# Reshaping a minibinder against a CheW-like domain

The target is a CheW-like domain-containing protein from Gammaproteobacteria, and the starting design is a helical minibinder of 85 residues.

Target: MNTQWVNFEIAGEDYCLTVDDIQEILNYETPTPVPGSSPEVTGILNVRGEVVTVLSGRRLLDLKEKEPETAWRIITMQSHGVYYGLIVDGVNEMIEINLDKLETAPSTGAVSTSELILGTYHHKDRLIIALDLSRYVEFA

Starting design: MSLRERFKIILEAVAENGIDDEEKARKFVKELGEKKGIPERDIAQAYIFAYAFLYFKSQGKSPEEAFEEIFDLFEDFFESLDENQ

Predicted starting complex, target first:
Amino acid sequence: MNTQWVNFEIAGEDYCLTVDDIQEILNYETPTPVPGSSPEVTGILNVRGEVVTVLSGRRLLDLKEKEPETAWRIITMQSHGVYYGLIVDGVNEMIEINLDKLETAPSTGAVSTSELILGTYHHKDRLIIALDLSRYVEFA
Amino acid sequence: MSLRERFKIILEAVAENGIDDEEKARKFVKELGEKKGIPERDIAQAYIFAYAFLYFKSQGKSPEEAFEEIFDLFEDFFESLDENQ
Repeated sequence: MNTQWVNFEIAGEDYCLTVDDIQEILNYETPTPVPGSSPEVTGILNVRGEVVTVLSGRRLLDLKEKEPETAWRIITMQSHGVYYGLIVDGVNEMIEINLDKLETAPSTGAVSTSELILGTYHHKDRLIIALDLSRYVEFA
Repeated sequence: MSLRERFKIILEAVAENGIDDEEKARKFVKELGEKKGIPERDIAQAYIFAYAFLYFKSQGKSPEEAFEEIFDLFEDFFESLDENQ
């Protein structure tokens, strides 16, 4: 079955999320910090009257931190009544992926990160890591 | 009822019932929202502010002091939410 996905970059690597999970893509703006929140939570934003919990894609995936840049975007999602935002370095394109062709990602030592990875997909010359962030919502 | 008022009701109930950790707070807030007929999305959004409440409580603040700190800290944010509701 072919489905539509959004391809984006974090720390020089390609990722994707299914369009079905995405509400919108916003230009980066600094979230309001929330004392006591988990390390991956950068803060909250008001998006048209909804409170969106904003996650750092770099922290969530245990990647090297960097200062915000103009190309940064926030991809918003909703799961179980909670709105999330994922900070990414940039959004590239929409791609069509056949789910039957996702390859199992190699096992890593980071269990929490591997639980977010659905698999990998070869698109032209690039390897793209497909994510499923709904599992993160179940832990929050 | 405004979003701000709903958050206040939920956070006050958390304080009054002696909830002292994240998991208990999430479970309690969900159950309370179901009893009061508050939409699930509004309850889930309040989880973020519950983290701040537990943080200020861990700093030795009374429940009233913690509420005041949260609203003072997020005054502009709450104002923007009311404008969109």

The binder sits mainly on its third and fourth helices. Its I48, Y51, Y55, L73 and F74 cover the target's loop around V34 and P35 and the strand residue I44. Its F77 and L81 lie against the target's N46 and V51, while its S80, N84 and Q85 hydrogen-bond to the target's N46 or G49.

The structures and binding effects here may be plausible, but all are predictions, not measurements. Each variant changes the binder and is compared with the running best, initially the starting design.

## I48->F/F77->L/Q85->T

The predicted effect of these changes is negative. Binder I48 and F77 both met target I44, and Q85 bonded to the backbone of target G49. The variant has no reliable placement, so its new contacts are unknown.

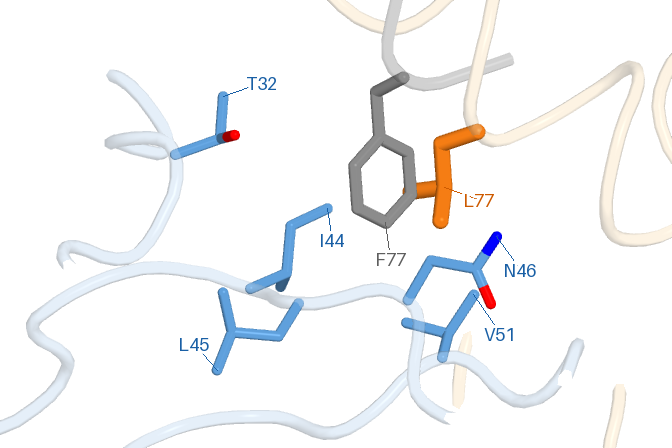
F77->L near target I44, N46 and V51, with the old side chain gray, the new one orange and target residues blue. Dashes in these pictures mark polar contacts in a single prediction; the text follows the consensus of the predictions, so the two can differ.

## L3->I/R41->Y/A44->M/A52->L

With this set, the modelled interaction gets weaker. Binder R41 and A52 only brushed target E50 and P35, and the other two had no lasting contact. Added bulk may crowd the interface, but the pose is too uncertain to tell.

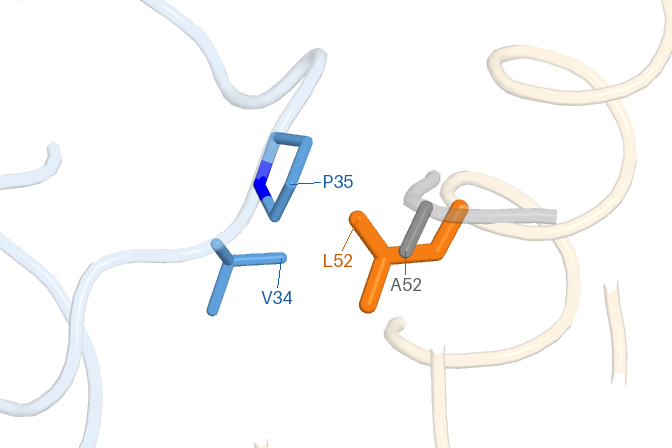
A52->L beside target V34 and P35, with the variant laid onto the earlier pose.

## Q45->N/F77->V/S80->Q/L81->V

This combination has a negative predicted effect and leaves the placement unresolved. Binder F77 and L81 both covered target N46 and V51, and the shorter valines may not reach as far.

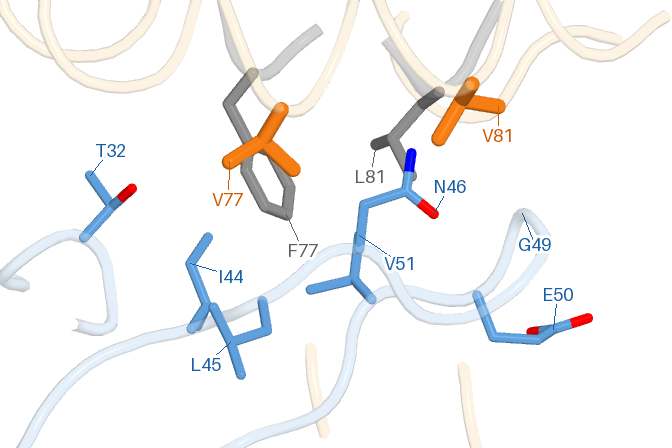
F77->V/L81->V near target I44, N46 and V51.

## L3->Q/F74->Q/F77->I

The modelled interaction weakens, and no dependable pose emerges. The binder loses both aromatic rings that met target I44. Polar glutamine seems a poor substitute for F74 beside the target's nonpolar V34 and P35.

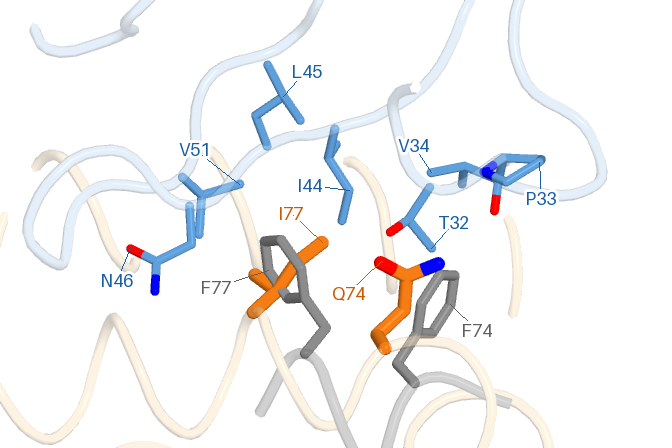
F74->Q/F77->I near target V34, I44 and V51, with the variant laid onto the earlier pose.

## A44->K/F49->N/F77->M

Here the predicted effect is negative. Of these binder residues, only F77 consistently touched the target. Flexible methionine may fill its place less well, though the uncertain pose and accompanying changes leave that open.

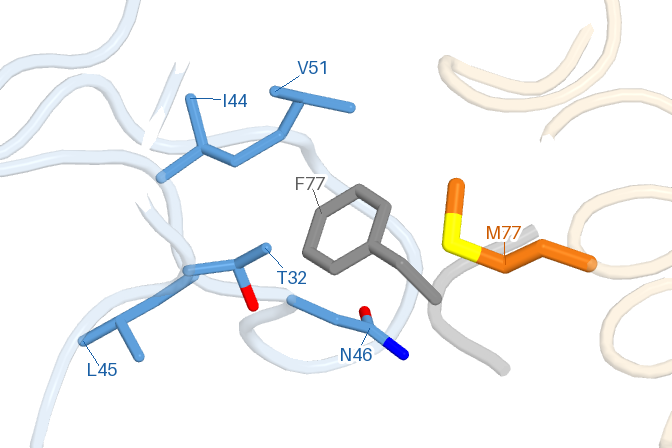
F77->M near target I44, N46 and V51, with the variant laid onto the earlier pose.

## Q45->N

Q45->N alone makes the modelled interaction stronger and becomes the running best. The glutamine had no lasting contact, whereas the shorter asparagine rests against target V51. Binder R41 also gains a salt bridge with target E50, and binder F74 reaches target P33, suggesting a closer overall fit.

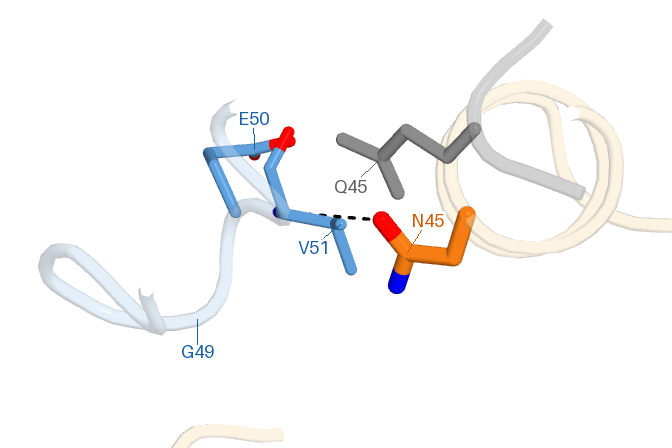
Q45->N beside target G49, E50 and V51.

## E22->K/A52->V/F67->L/S80->Q

The predicted effect is positive, and all four changes carry forward. Binder F56 now meets target P35, and K22 grazes target A140, while L67 makes no regular contact.

There are losses too. Binder position 52 trades a backbone hydrogen bond with target P35 for a light touch, Q80 keeps only its backbone bond to target N46, and F74 leaves target P33. The contacts do not clearly explain the gain.

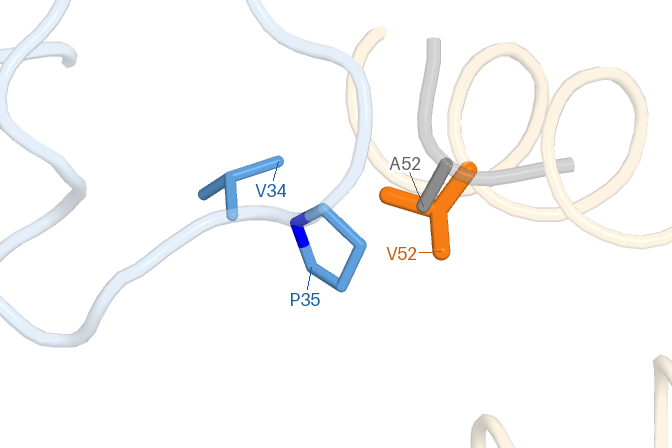
A52->V beside target V34 and P35.

## N45->H/Y51->H/F77->L/L81->D

These changes make the modelled interaction much weaker, with no trustworthy pose. Binder N45, F77 and L81 all touched target V51. Placing a charged aspartate by that nonpolar side chain is probably costly.

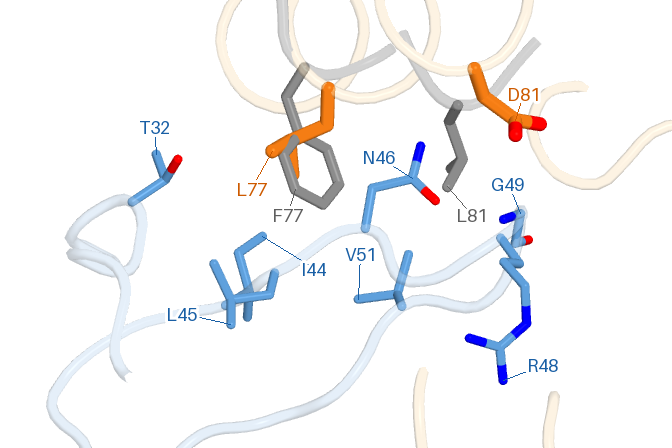
F77->L/L81->D near target I44, N46 and V51.

## Y55->N/F77->L/L81->W

A strongly negative predicted effect follows, and the placement is unclear. The binder gives up rings that lay against target P35 and I44, while tryptophan may be too large for L81's spot beside target G49.

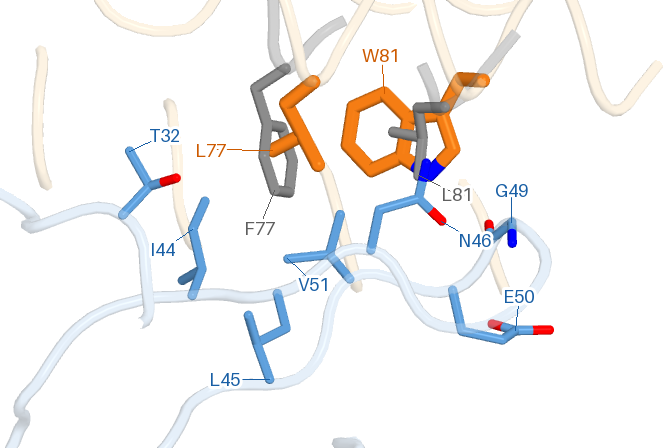
F77->L/L81->W near target I44, G49 and V51.

## N45->G/F74->L/F77->V/Q80->E

The modelled interaction becomes far weaker, and the binder shifts. Its L74 and E80 lose hold of the target, G45 only skims target V51, and V77 meets just target T32 and I44. New contacts, including binder F7 and F49 with target V51, evidently do not compensate.

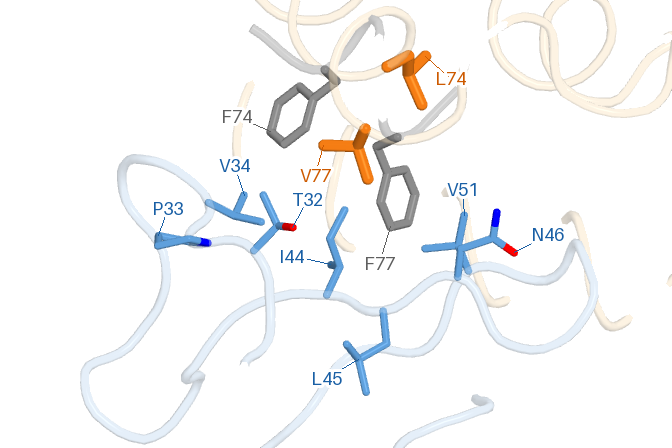
F74->L/F77->V near target T32, V34, I44 and V51.

## I48->M

For I48->M, the predicted effect is negative. Methionine keeps target V34 but exchanges target I44 for T53, and binder Q80 loses its backbone bond to target N46. Compact, branched isoleucine appears to fit this nonpolar patch better.

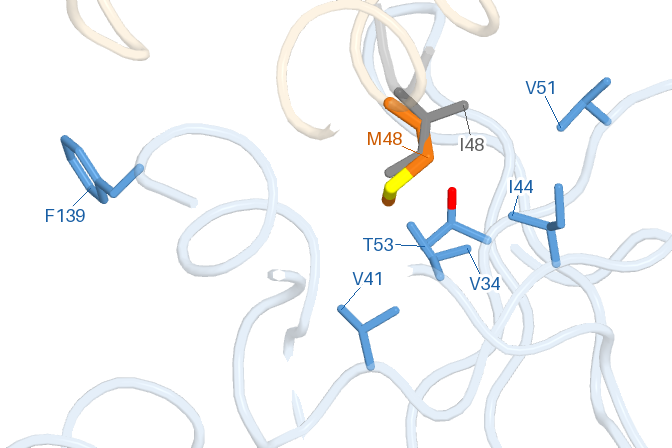
I48->M among target V34, I44 and T53.

## K22->E/R41->W/F56->S/F74->V

This set sharply weakens the modelled interaction and yields no credible pose. Binder F56 and F74 both covered target P35, and smaller residues probably leave it exposed. The positive charge of binder R41 beside target E50 also disappears.

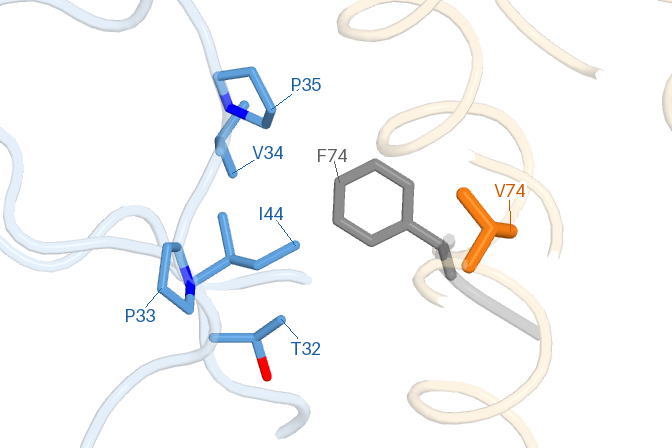
F74->V near target V34, P35 and I44.

## L3->F/Y47->A/I48->T/L73->E

The predicted effect comes out negative. Binder T48 meets target V51 instead of V34 and I44, and E73 only grazes target P35, which leucine covered. Polar replacements seem ill suited to this nonpolar surface. Binder positions 3 and 47 have no consistent contact before or after.

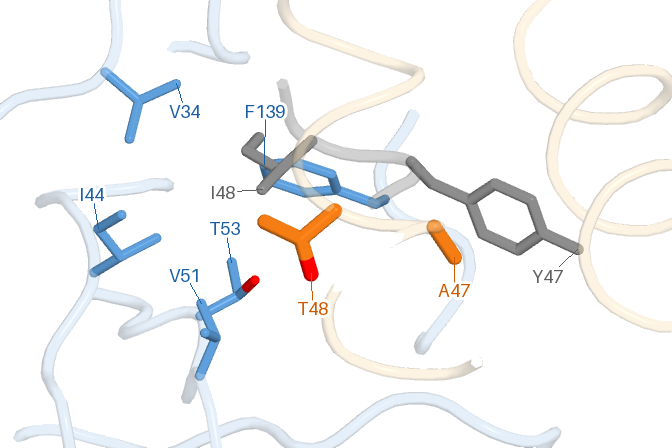
Y47->A/I48->T near target V34, I44 and V51.

## I48->F/Y55->Q/F74->M/Q80->H

With these changes, the modelled interaction is much weaker and the pose moves. Binder F48 meets target I44 and V51 but leaves V34, Q55 only skims the target's loop, and M74 and H80 disengage. Binder L73 also loses target P35, suggesting a looser grip on that loop.

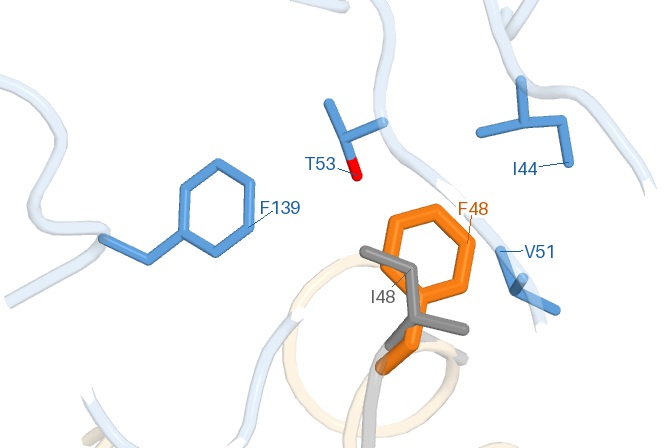
I48->F near target I44 and V51, with the old binder laid onto the new pose.

## R41->P/A44->V/F49->M

The predicted effect is strongly negative, with no settled placement. Binder R41 lay against target E50, A44 brushed target G81, and F49 met target I44. Proline removes a charge and may distort the third helix.

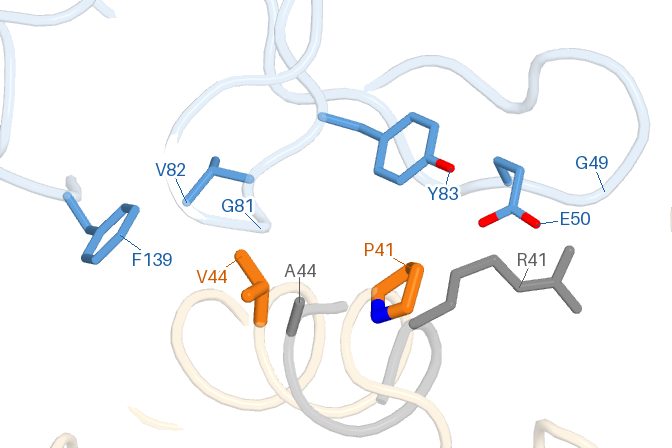
R41->P/A44->V near target E50, G81 and V82.

## R41->K

R41->K leaves the modelled interaction essentially unchanged, so arginine stays. Lysine forms a salt bridge with target E50, which arginine merely touches in the running best, and binder Q85 bonds to the backbone of target G49. Either positive side chain seems acceptable.

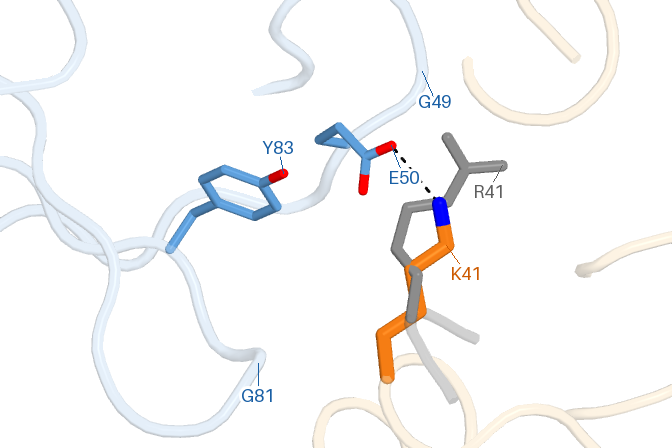
R41->K beside target E50.

## R41->M/Y55->G/N84->T

Together, these have a large negative predicted effect and give no reliable pose. The binder loses its charge beside target E50, its ring over target P35 and G36, and the asparagine bonded to target N46. Glycine may also loosen the helix.

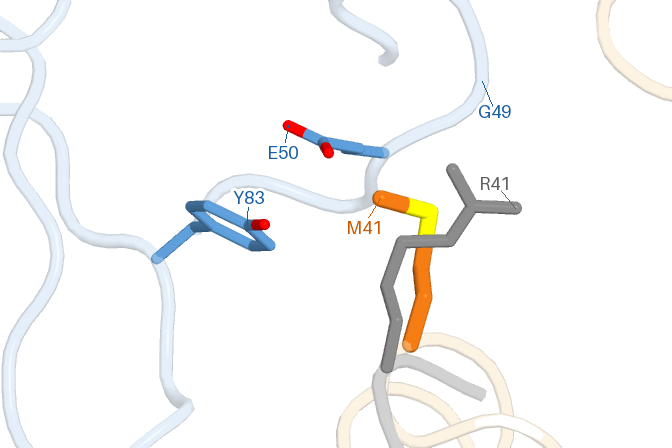
R41->M near target E50, with the variant laid onto the earlier pose.

## R41->A/I48->P/F77->S

The modelled interaction gets far weaker, and the binder's position is uncertain. Its I48 and F77 both covered target I44. Serine offers little nonpolar surface, and a mid-helix proline probably disrupts the backbone.

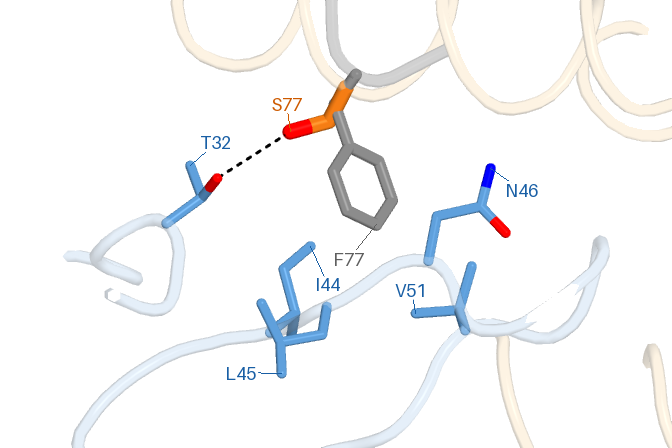
F77->S near target I44, N46 and V51.

## A44->N/N84->D/Q85->N

The predicted effect is strongly positive, making this the running best. Binder N44 hydrogen-bonds to the backbone of target G81, which alanine only brushed, and N85 bonds to the backbone of target G49, where glutamine had no stable contact.

Binder D84 keeps the bond to target N46 and stays beside target R48, where its negative charge may help, though no salt bridge appears. No change can be credited individually.

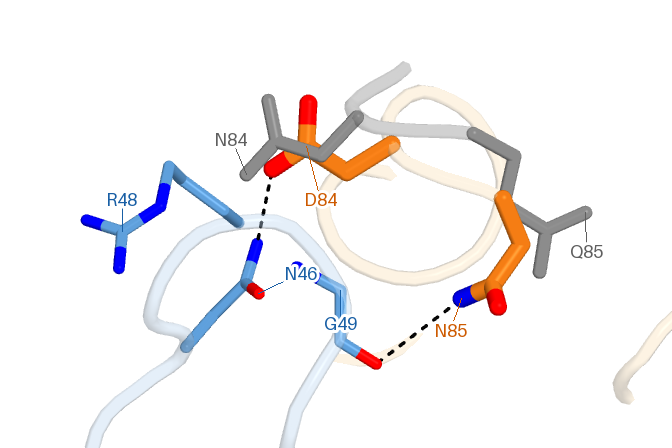
N84->D/Q85->N beside target N46, R48 and G49.

## The final design

That last variant is the best overall, with a confidently modelled interface and a much stronger predicted interaction than the start. It carries E22->K/A44->N/Q45->N/A52->V/F67->L/S80->Q/N84->D/Q85->N.

Final design: MSLRERFKIILEAVAENGIDDKEKARKFVKELGEKKGIPERDINNAYIFAYVFLYFKSQGKSPEEALEEIFDLFEDFFEQLDEDN

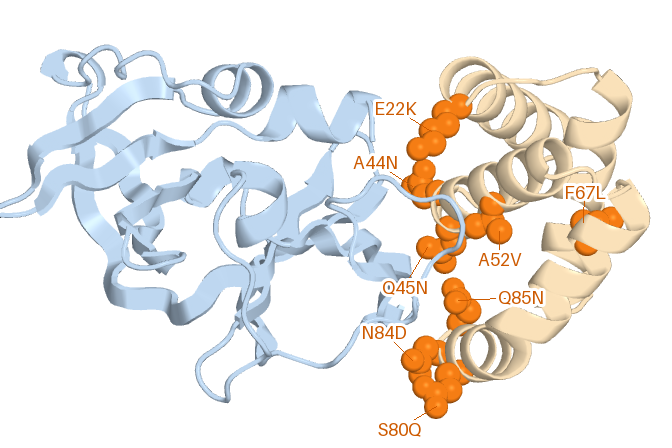
The final complex, with the target pale blue, the binder pale orange and side chains that differ from the start as orange spheres.

## What this target wants

The predictions favor a nonpolar center covering target V34, P35, I44 and V51. On the binder, that means aromatic rings at 55, 74 and 77, isoleucine at 48 and leucine at 73 and 81, supported by F49, V52 and F56. Every variant replacing F74 or F77 fares worse, though neither is changed alone.

Around that center, they favor short polar side chains. Binder N44, N45 and N85 bond to the target's backbone at G81, G49 and V51, and binder D84 bonds to target N46. Arginine or lysine at binder position 41 suits target E50.

The predictions argue against shrinking the central rings, putting polar or charged residues on the nonpolar patch, and placing proline or glycine in the third helix. Those warnings come from combined changes, but I48->M shows that even one conservative swap can weaken the modelled interaction.